Designing a minibinder against molybdopterin synthase

The target is the molybdopterin synthase catalytic subunit from Gammaproteobacteria.

Target sequence: MSSQIIDCHFEPYQLLNEHQQTLQAGSFGACACFVGSMRDFNDNASVSGMQLEHYPQMTAHYLDKLEQQARQQWPLLDCLIVHRVGAIAPNDPIVLIGCWSAHRRAALEACAWLIEELKQRAPFWKKETRPDGERWVESNTDGH

Starting binder: GILKSKKLRVYLLEFLDFLETWVQEKKDKGKIEVFPNGDPEEYLKKILEKIREYIEKGDEEGLKKYLKEVGKEVEKKQ

Modelled complex:
């Protein structure tokens, strides 16, 4: 299991490169990745902060399940999910996904699938800080 | 009734999947003493009954709070 949960700032492109260097040389022909970051504007209001709450055992279980499901559907050589929790500021990276495979289709399809699963089902509670207070968010955008 | 929040419905499903897996792992390792009276099935039953009560009342904020309480207790038991 390559998944990580972190509670501080991280450098997604450096982390991706470092992780790739741990793979067997010559084993993969493709890497597809996604980096999600916090925006500083949502629902026509500025957003100055975000808090992601979670329960570590539940989150670890979910991410492990997600990686296993991706490996069952695609011939991946490796799969990496790094997700930040806790207090997050505008422009901070929140999530990194990396998928490695022999050929491009598996990496691209698995990466896209992981992005959608995380957006739909990740077990986080999000609270945004706005000019007039804090509010809980039911979706990735409040503008449903 | 029916939960109106899609986020809460999805979260509840993931929470229950986790909880059942966690209980089974404790049983498999012979660590049932973490459950009241060493009874993992009664533990799950009580939680499911409370969840049903919140759903029947349509009390989504109460359900969120209850799930947070259970999550905190699970974290303390290991």
């Amino acid at each position: 299991m390559s998944s990580q949960i972190i509670d501080c700032h991280f450098e997604p492109y450096q982390l991706l490169n470092e992780h790739q260097q741990t793979l067997q040389a010559g084993s993969f022909g493709a890497c597809a990745c996604f980096v999600g970051s916090m925006r500083d504007f949502n629902d026509n209001a500025s957003v100055s902060g975000m808090q992601l709450e979670h329960y570590p055992q539940m989150t670890a279980h979910y991410l492990d399940k997600l990686e296993q499901q991706a490996r069952q559907q695609w011939p991946l050589l490796d799969c990496l999910i790094v997700h930040r929790v806790g207090a997050i500021a505008p422009n901070d990276p929140i999530v990194l996904i990396g998928c490695w495979s022999a050929h491009r289709r598996a990496a691209l399809e698995a990466c896209a699938w992981l992005i959608e699963e995380l957006k739909q089902r990740a077990p986080f509670w999000k609270k945004e800080t706005r000019p007039d207070g804090e509010r809980w968010v039911e979706s990735n955008t409040d503008g449903h | 009734g029916i939960l109106k929040s899609k986020k809460l419905r999805v979260y509840l499903l993931e929470f229950l999947d986790f909880l059942e897996t966690w209980v089974q792992e404790k049983k498999d390792k012979g660590k049932i003493e973490v459950f009241p009276n060493g009874d993992p099935e009664e533990y799950l039953k009580k939680i499911l009954e409370k969840i049903r009560e919140y759903i029947e009342k349509g009390d989504e904020e109460g359900l969120k709070k209850y799930l947070k309480e259970v999550g905190k207790e699970v974290e303390k038991k290991q």

All structures and binding outcomes here are computed predictions, with no affinity measurements behind them.

1. The starting binder, the initial baseline, received leucine in place of Phe18 (helix 1) and glutamine in place of Val74 (helix 3). Phe18 had rested against the target's Gln57, Met58 and His61, while Val74 made a backbone hydrogen bond to Gln57. The design ranked far worse. It had no reliable docked position, though losing a broad ring may have mattered.

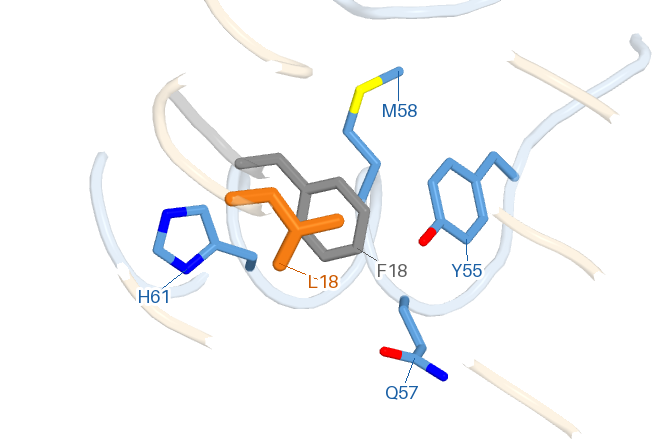
Leucine in place of Phe18 near target Gln57, Met58 and His61, with the old side chain gray, the new orange and target residues blue. Each close-up shows one of several predicted models, with close polar atoms joined by dashes; some don't hold up in repeat predictions, and the text doesn't count them.

2. The binder took glutamate in place of Leu8, methionine in place of Phe18 and threonine in place of Glu75. Leu8 (helix 1) had touched target Trp125, and Glu75 (helix 3) had lain along target Tyr55, Pro56 and Gln57. Predicted affinity was far lower. The placement was again uncertain, leaving the cause unresolved.

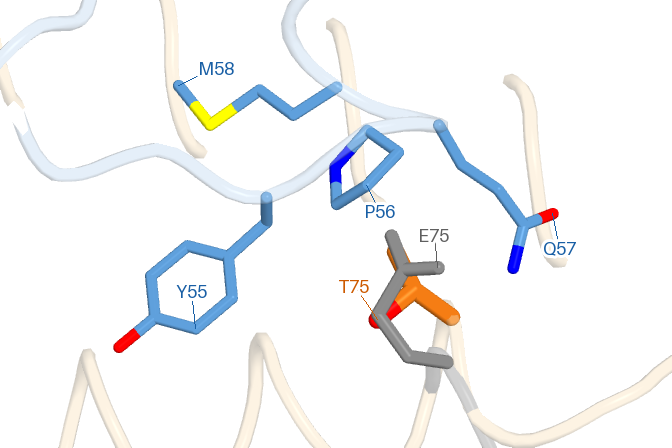
Threonine in place of Glu75, overlaid on the earlier pose, near target Tyr55, Pro56 and Gln57.

3. Glutamate went in place of the binder's Leu13, a helix 1 residue without steady target contact, and threonine in place of Val74. This design ranked better and became the baseline, carrying both changes forward. Glu13 formed a salt bridge with target Arg121, while Thr74 kept the backbone bond to Gln57. The added charge pair was a plausible, though not isolated, cause.

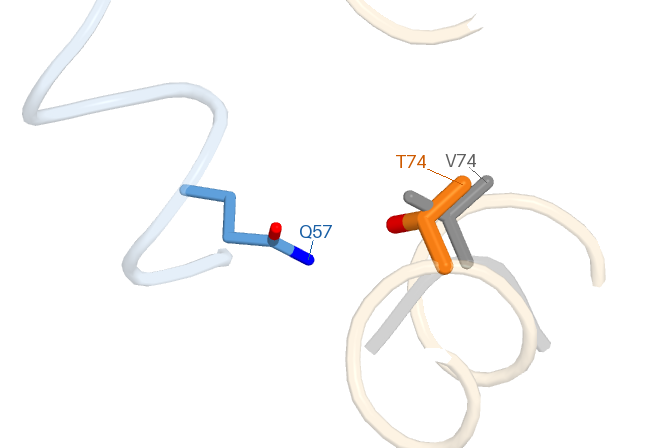
Threonine in place of Val74, beside target Gln57.

4. Binder helix 1 received phenylalanine in place of Tyr11 and leucine in place of Glu14. Tyr11 had nestled against target Met58, Pro123 and Trp125; Glu14 had touched target Tyr62 and formed salt bridges with Lys65 and Arg121. The pair was predicted to diminish binding greatly. Phe11 kept the ring contacts and added Tyr55, but neutral Leu14 could not pair with positive charges, the likelier problem. Binder Lys7 also lost its bond to target Ala122.

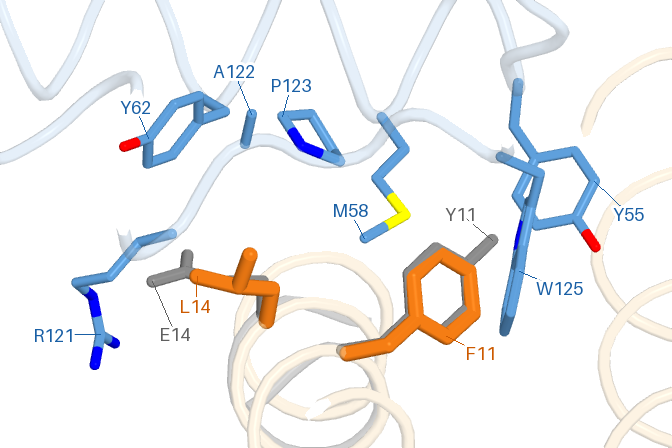
Phenylalanine in place of Tyr11 and leucine in place of Glu14, near target Met58, Tyr62, Arg121 and Trp125.

5. Next came threonine in place of the binder's charge-paired Glu14 and methionine in place of Lys68, which had leaned on target Tyr55 from helix 3. The design ranked worse. Thr14 touched target Met58 and Tyr62, and Met68 added Trp125, but these nonpolar contacts apparently could not make up for the missing salt bridges.

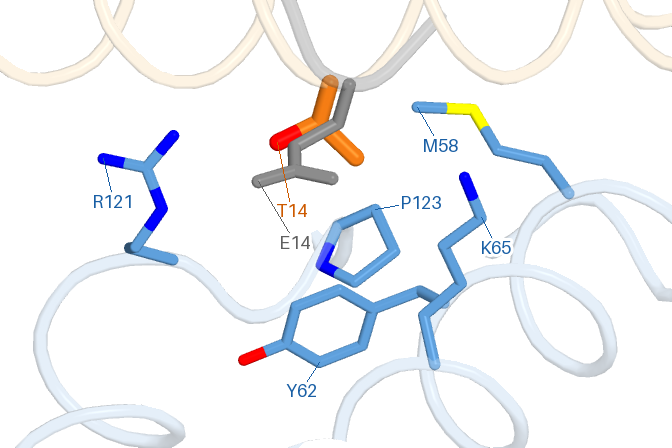
Threonine in place of Glu14, near target Tyr62, Lys65 and Arg121.

6. Binder helix 1 took tyrosine in place of Leu8, glutamate in place of Tyr11 and leucine in place of Trp22. Leu8 and Tyr11 had flanked target Trp125, and Trp22 had hydrogen-bonded to target Gln57. Predicted affinity fell sharply, and no dependable binding arrangement emerged. A charge at position 11 probably suited its nonpolar surroundings poorly.

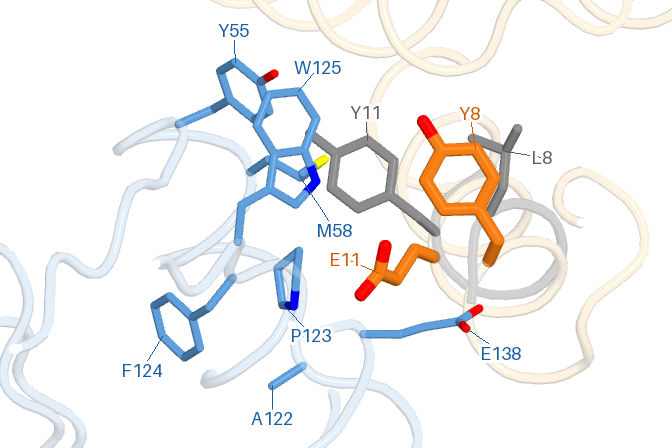
Glutamate in place of Tyr11 and tyrosine in place of Leu8, near target Met58, Pro123 and Trp125.

7. Isoleucine went in place of the binder's Tyr11 and histidine in place of Lys64, a helix 3 residue that had touched target Trp125 and paired with Glu138. The result ranked worse. Ile11 reached target Tyr55 but lost Met58; His64 gained Tyr55 and Trp136 but lost the salt bridge. Either loss could have outweighed the gains.

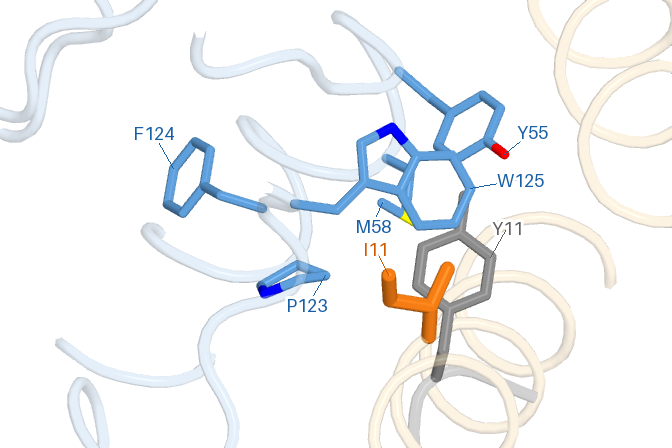
Isoleucine in place of Tyr11, near target Tyr55, Met58, Pro123 and Trp125.

8. The binder received phenylalanine in place of Tyr11 and valine in place of Thr74, whose backbone had bonded to target Gln57. Predicted affinity was about unchanged, so the baseline stayed. Both positions kept their contacts, although binder Lys7 lost its hold on target Ala122, Phe124 and Trp125. Neither hydroxyl seemed essential, which pointed toward Leu14 as the liability in design 4.

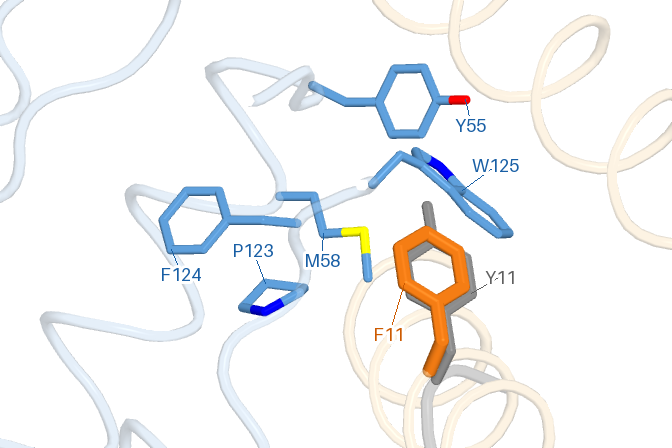
Phenylalanine in place of Tyr11, near target Met58, Pro123 and Trp125.

9. This design had arginine in place of both Lys6 and Lys68 of the binder. Lys6 (helix 1) had grazed target Gln120, and Lys68 had contacted Tyr55. It ranked about level, and neither change was kept. Arg6 found no steady partner, while Arg68 exchanged Tyr55 for target Trp136 and a salt bridge with Glu53, apparently an even trade.

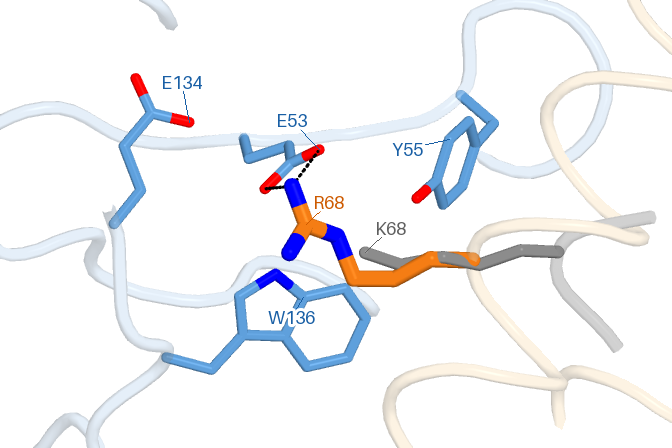
Arginine in place of Lys68, near target Glu53, Tyr55 and Trp136.

10. Methionine went in place of the binder's Phe18, and leucine in place of Glu75, which had hydrogen-bonded to the backbone of target Gln57. Together they were predicted to diminish binding greatly. Met18 retained the ring's neighbors, but Leu75 only brushed target Pro56 and Gln57. The lost hydrogen bond, a more flexible side chain at 18, or both may have been responsible.

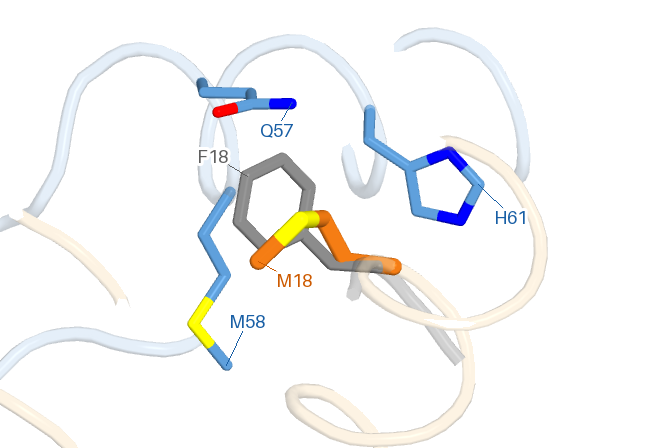
Methionine in place of Phe18, near target Gln57, Met58 and His61.

11. The binder took methionine in place of Lys7, tyrosine in place of Lys68 and tryptophan in place of Gly71. Lys7 (helix 1) had bonded to the backbone of target Ala122 and Phe124; Lys68 and, faintly, Gly71 (helix 3) had touched Tyr55. The design ranked far worse. Met7 lost those bonds. Both new rings met Tyr55, but binder Thr74 and Glu75 lost their bonds to target Gln57, suggesting that the bulk displaced helix 3.

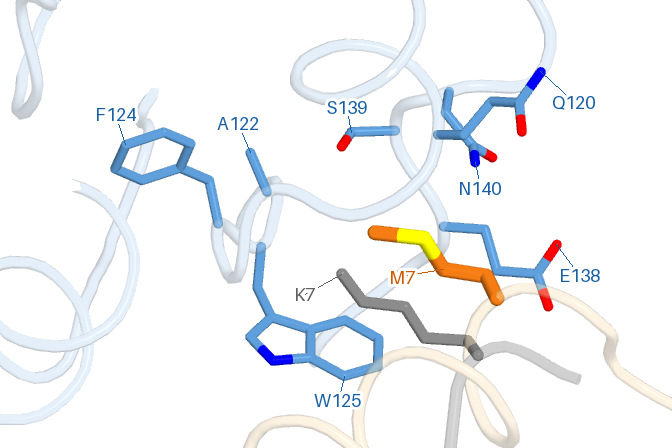
Methionine in place of Lys7, near target Ala122, Phe124 and Glu138.

12. Valine went in place of the binder's Glu14, and isoleucine in place of neighboring Phe15, which had touched target Met58. Predicted affinity was much lower. Ile15 still reached Met58, whereas Val14 met Met58 and Pro123 without any salt bridge. Losing the charge probably hurt, and β-branched residues also tend to destabilize helices.

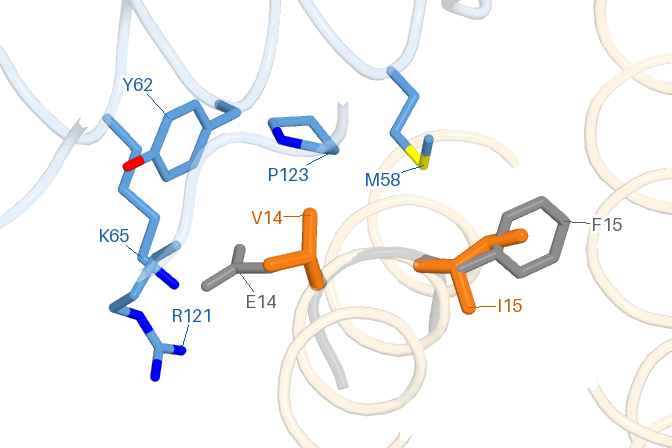
Valine in place of Glu14 and isoleucine in place of Phe15, near target Met58, Lys65 and Arg121.

13. Glutamine in place of Glu14 and arginine in place of Lys64 altered binder residues that had paired with target Lys65, Arg121 and Glu138. The design ranked far worse. Gln14 still touched target Tyr62 and Arg64 still touched Trp125, but the salt bridges vanished. Since glutamine has nearly glutamate's shape, charge seemed important, although Arg64 may have shared the blame.

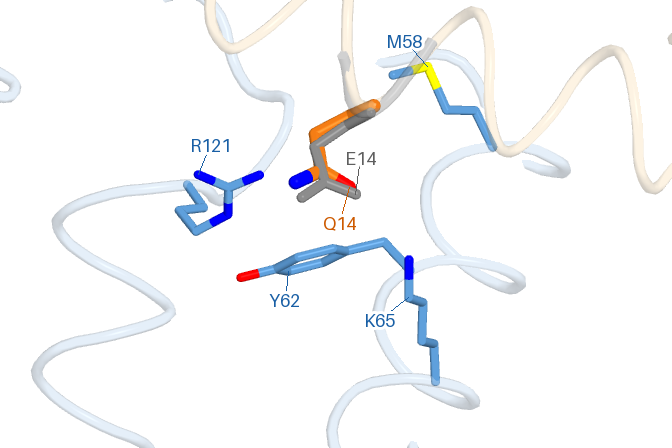
Glutamine in place of Glu14, near target Tyr62, Lys65 and Arg121.

14. The binder received methionine in place of Lys7, a hydrogen-bond donor to the target backbone, and tryptophan in place of Glu13, the partner of target Arg121. Predicted affinity dropped steeply. Met7 lay against target Trp125 and Glu138, and Trp13 scarcely reached Arg121. Design 8 had tolerated losing the Lys7 bonds, so those alone seemed an incomplete explanation.

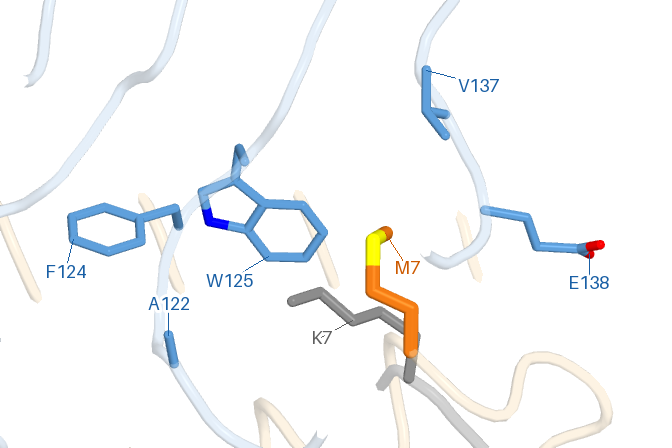
Methionine in place of Lys7, near target Phe124, Trp125 and Glu138.

15. Binder helix 1 took aspartate in place of Glu13, tryptophan in place of Phe18 and serine in place of Trp22. The last two had both contacted target Gln57. This combination ranked worse. Asp13 kept the salt bridge and Trp18 the same neighbors, but Ser22 made no steady contact. Helix 3 also loosened around target Tyr55, Pro56 and Gln57, perhaps because the aromatic bulk had shifted.

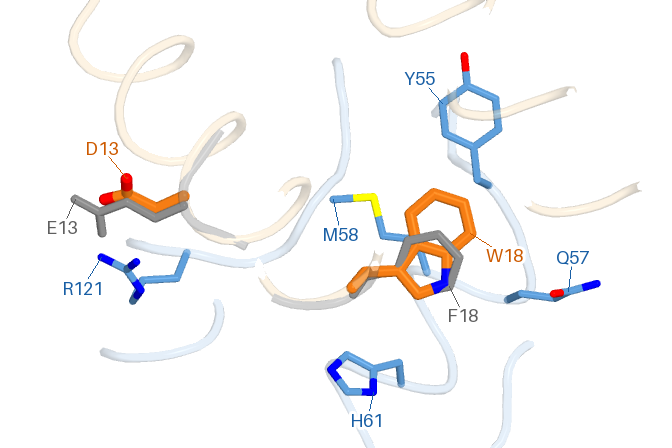
Tryptophan in place of Phe18 and aspartate in place of Glu13, near target Gln57, His61 and Arg121.

16. Phenylalanine went in place of the binder's Tyr11, proline in place of Glu14 and glutamate in place of Phe18, all of which had bordered the target's 57–65 stretch. The design ranked far worse and could not be docked with confidence. Proline likely disrupted helix 1, and a charge probably fitted poorly beside target Met58.

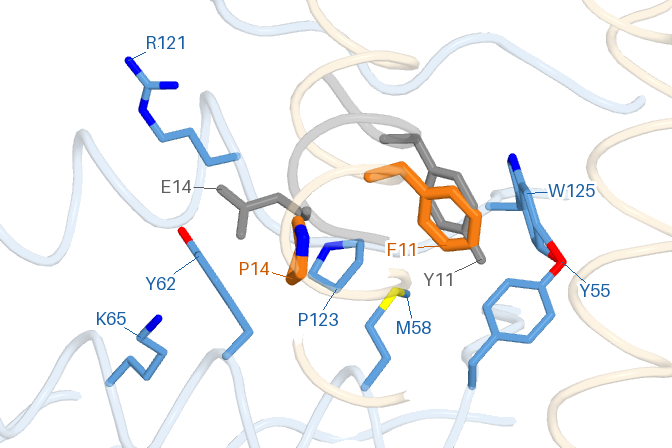
Phenylalanine in place of Tyr11 and proline in place of Glu14, near target Met58, Tyr62 and Arg121.

17. The binder took serine in place of Thr21, leucine in place of Gly71 and aspartate in place of Glu75. Thr21 (helix 1) had rested on target His61, Gly71 had skimmed Tyr55, and Glu75 had spanned Tyr55 to Gln57. These changes were predicted to boost binding greatly, and all entered the baseline. Leu71 settled against target Tyr55 and Met58, Asp75 kept the bond to the Gln57 backbone, and Ser21 hardly touched His61. Binder Lys7 and Tyr11 gained hydrogen bonds to target Asn140 and Trp125, respectively. Leucine plausibly filled a nonpolar gap while stabilizing the helix, but no change was tested alone.

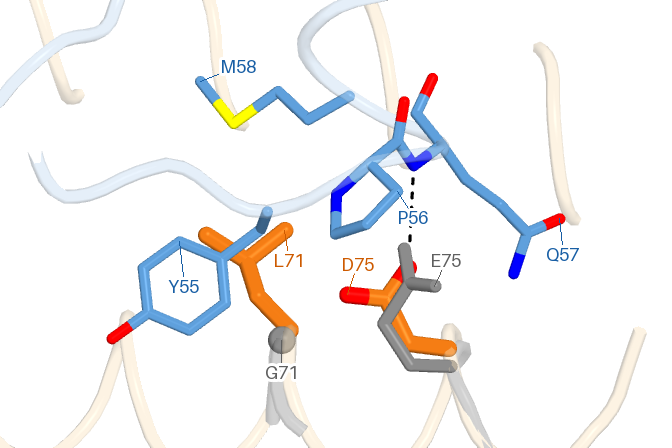
Aspartate in place of Glu75 and leucine in place of Gly71, near target Tyr55, Gln57 and Met58.

Design 17 was the best overall and ranked far better than the start, with a confidently predicted interface. It carried Glu13, Ser21, Leu71, Thr74 and Asp75.

Final binder: GILKSKKLRVYLEEFLDFLESWVQEKKDKGKIEVFPNGDPEEYLKKILEKIREYIEKGDEEGLKKYLKEVLKETDKKQ

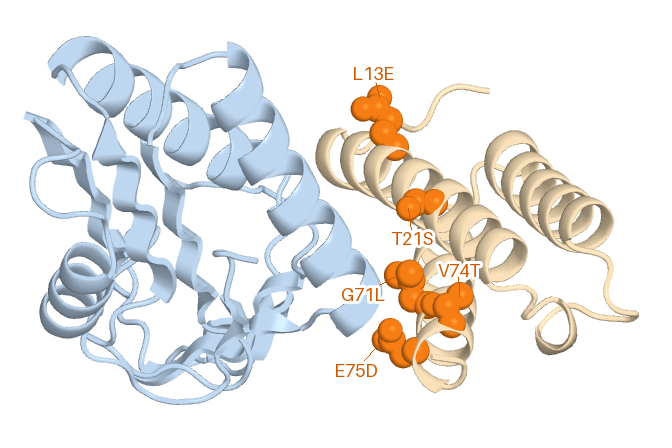
The final complex, with the target pale blue, the binder pale orange and side chains differing from the start as orange spheres.

For this target, the predictions favor nonpolar contacts bordered by matched charges. On binder helix 1, they favor tyrosine or phenylalanine at 11 against target Met58, Pro123 and Trp125, and Phe18 and Trp22 near target Gln57. Acidic side chains at binder positions 13, 14 and 17 complement target Arg121 and Lys65, and Lys7 donates hydrogen bonds to target Phe124 and Asn140.

On helix 3, they favor lysine at 64 and a positive side chain at 68, facing target Glu138 and Glu53. Leucine at 71 covers target Tyr55 and Met58, and an acid at 75 bonds to the Gln57 backbone. Position 74 works through its backbone and accepts valine or threonine.

The predictions disfavor removing the charge at 14, replacing Phe18, losing the ring at 11 or the acid at 75, and crowding 68 and 71 with aromatics. Because changes always came in groups, each preference remains an inference.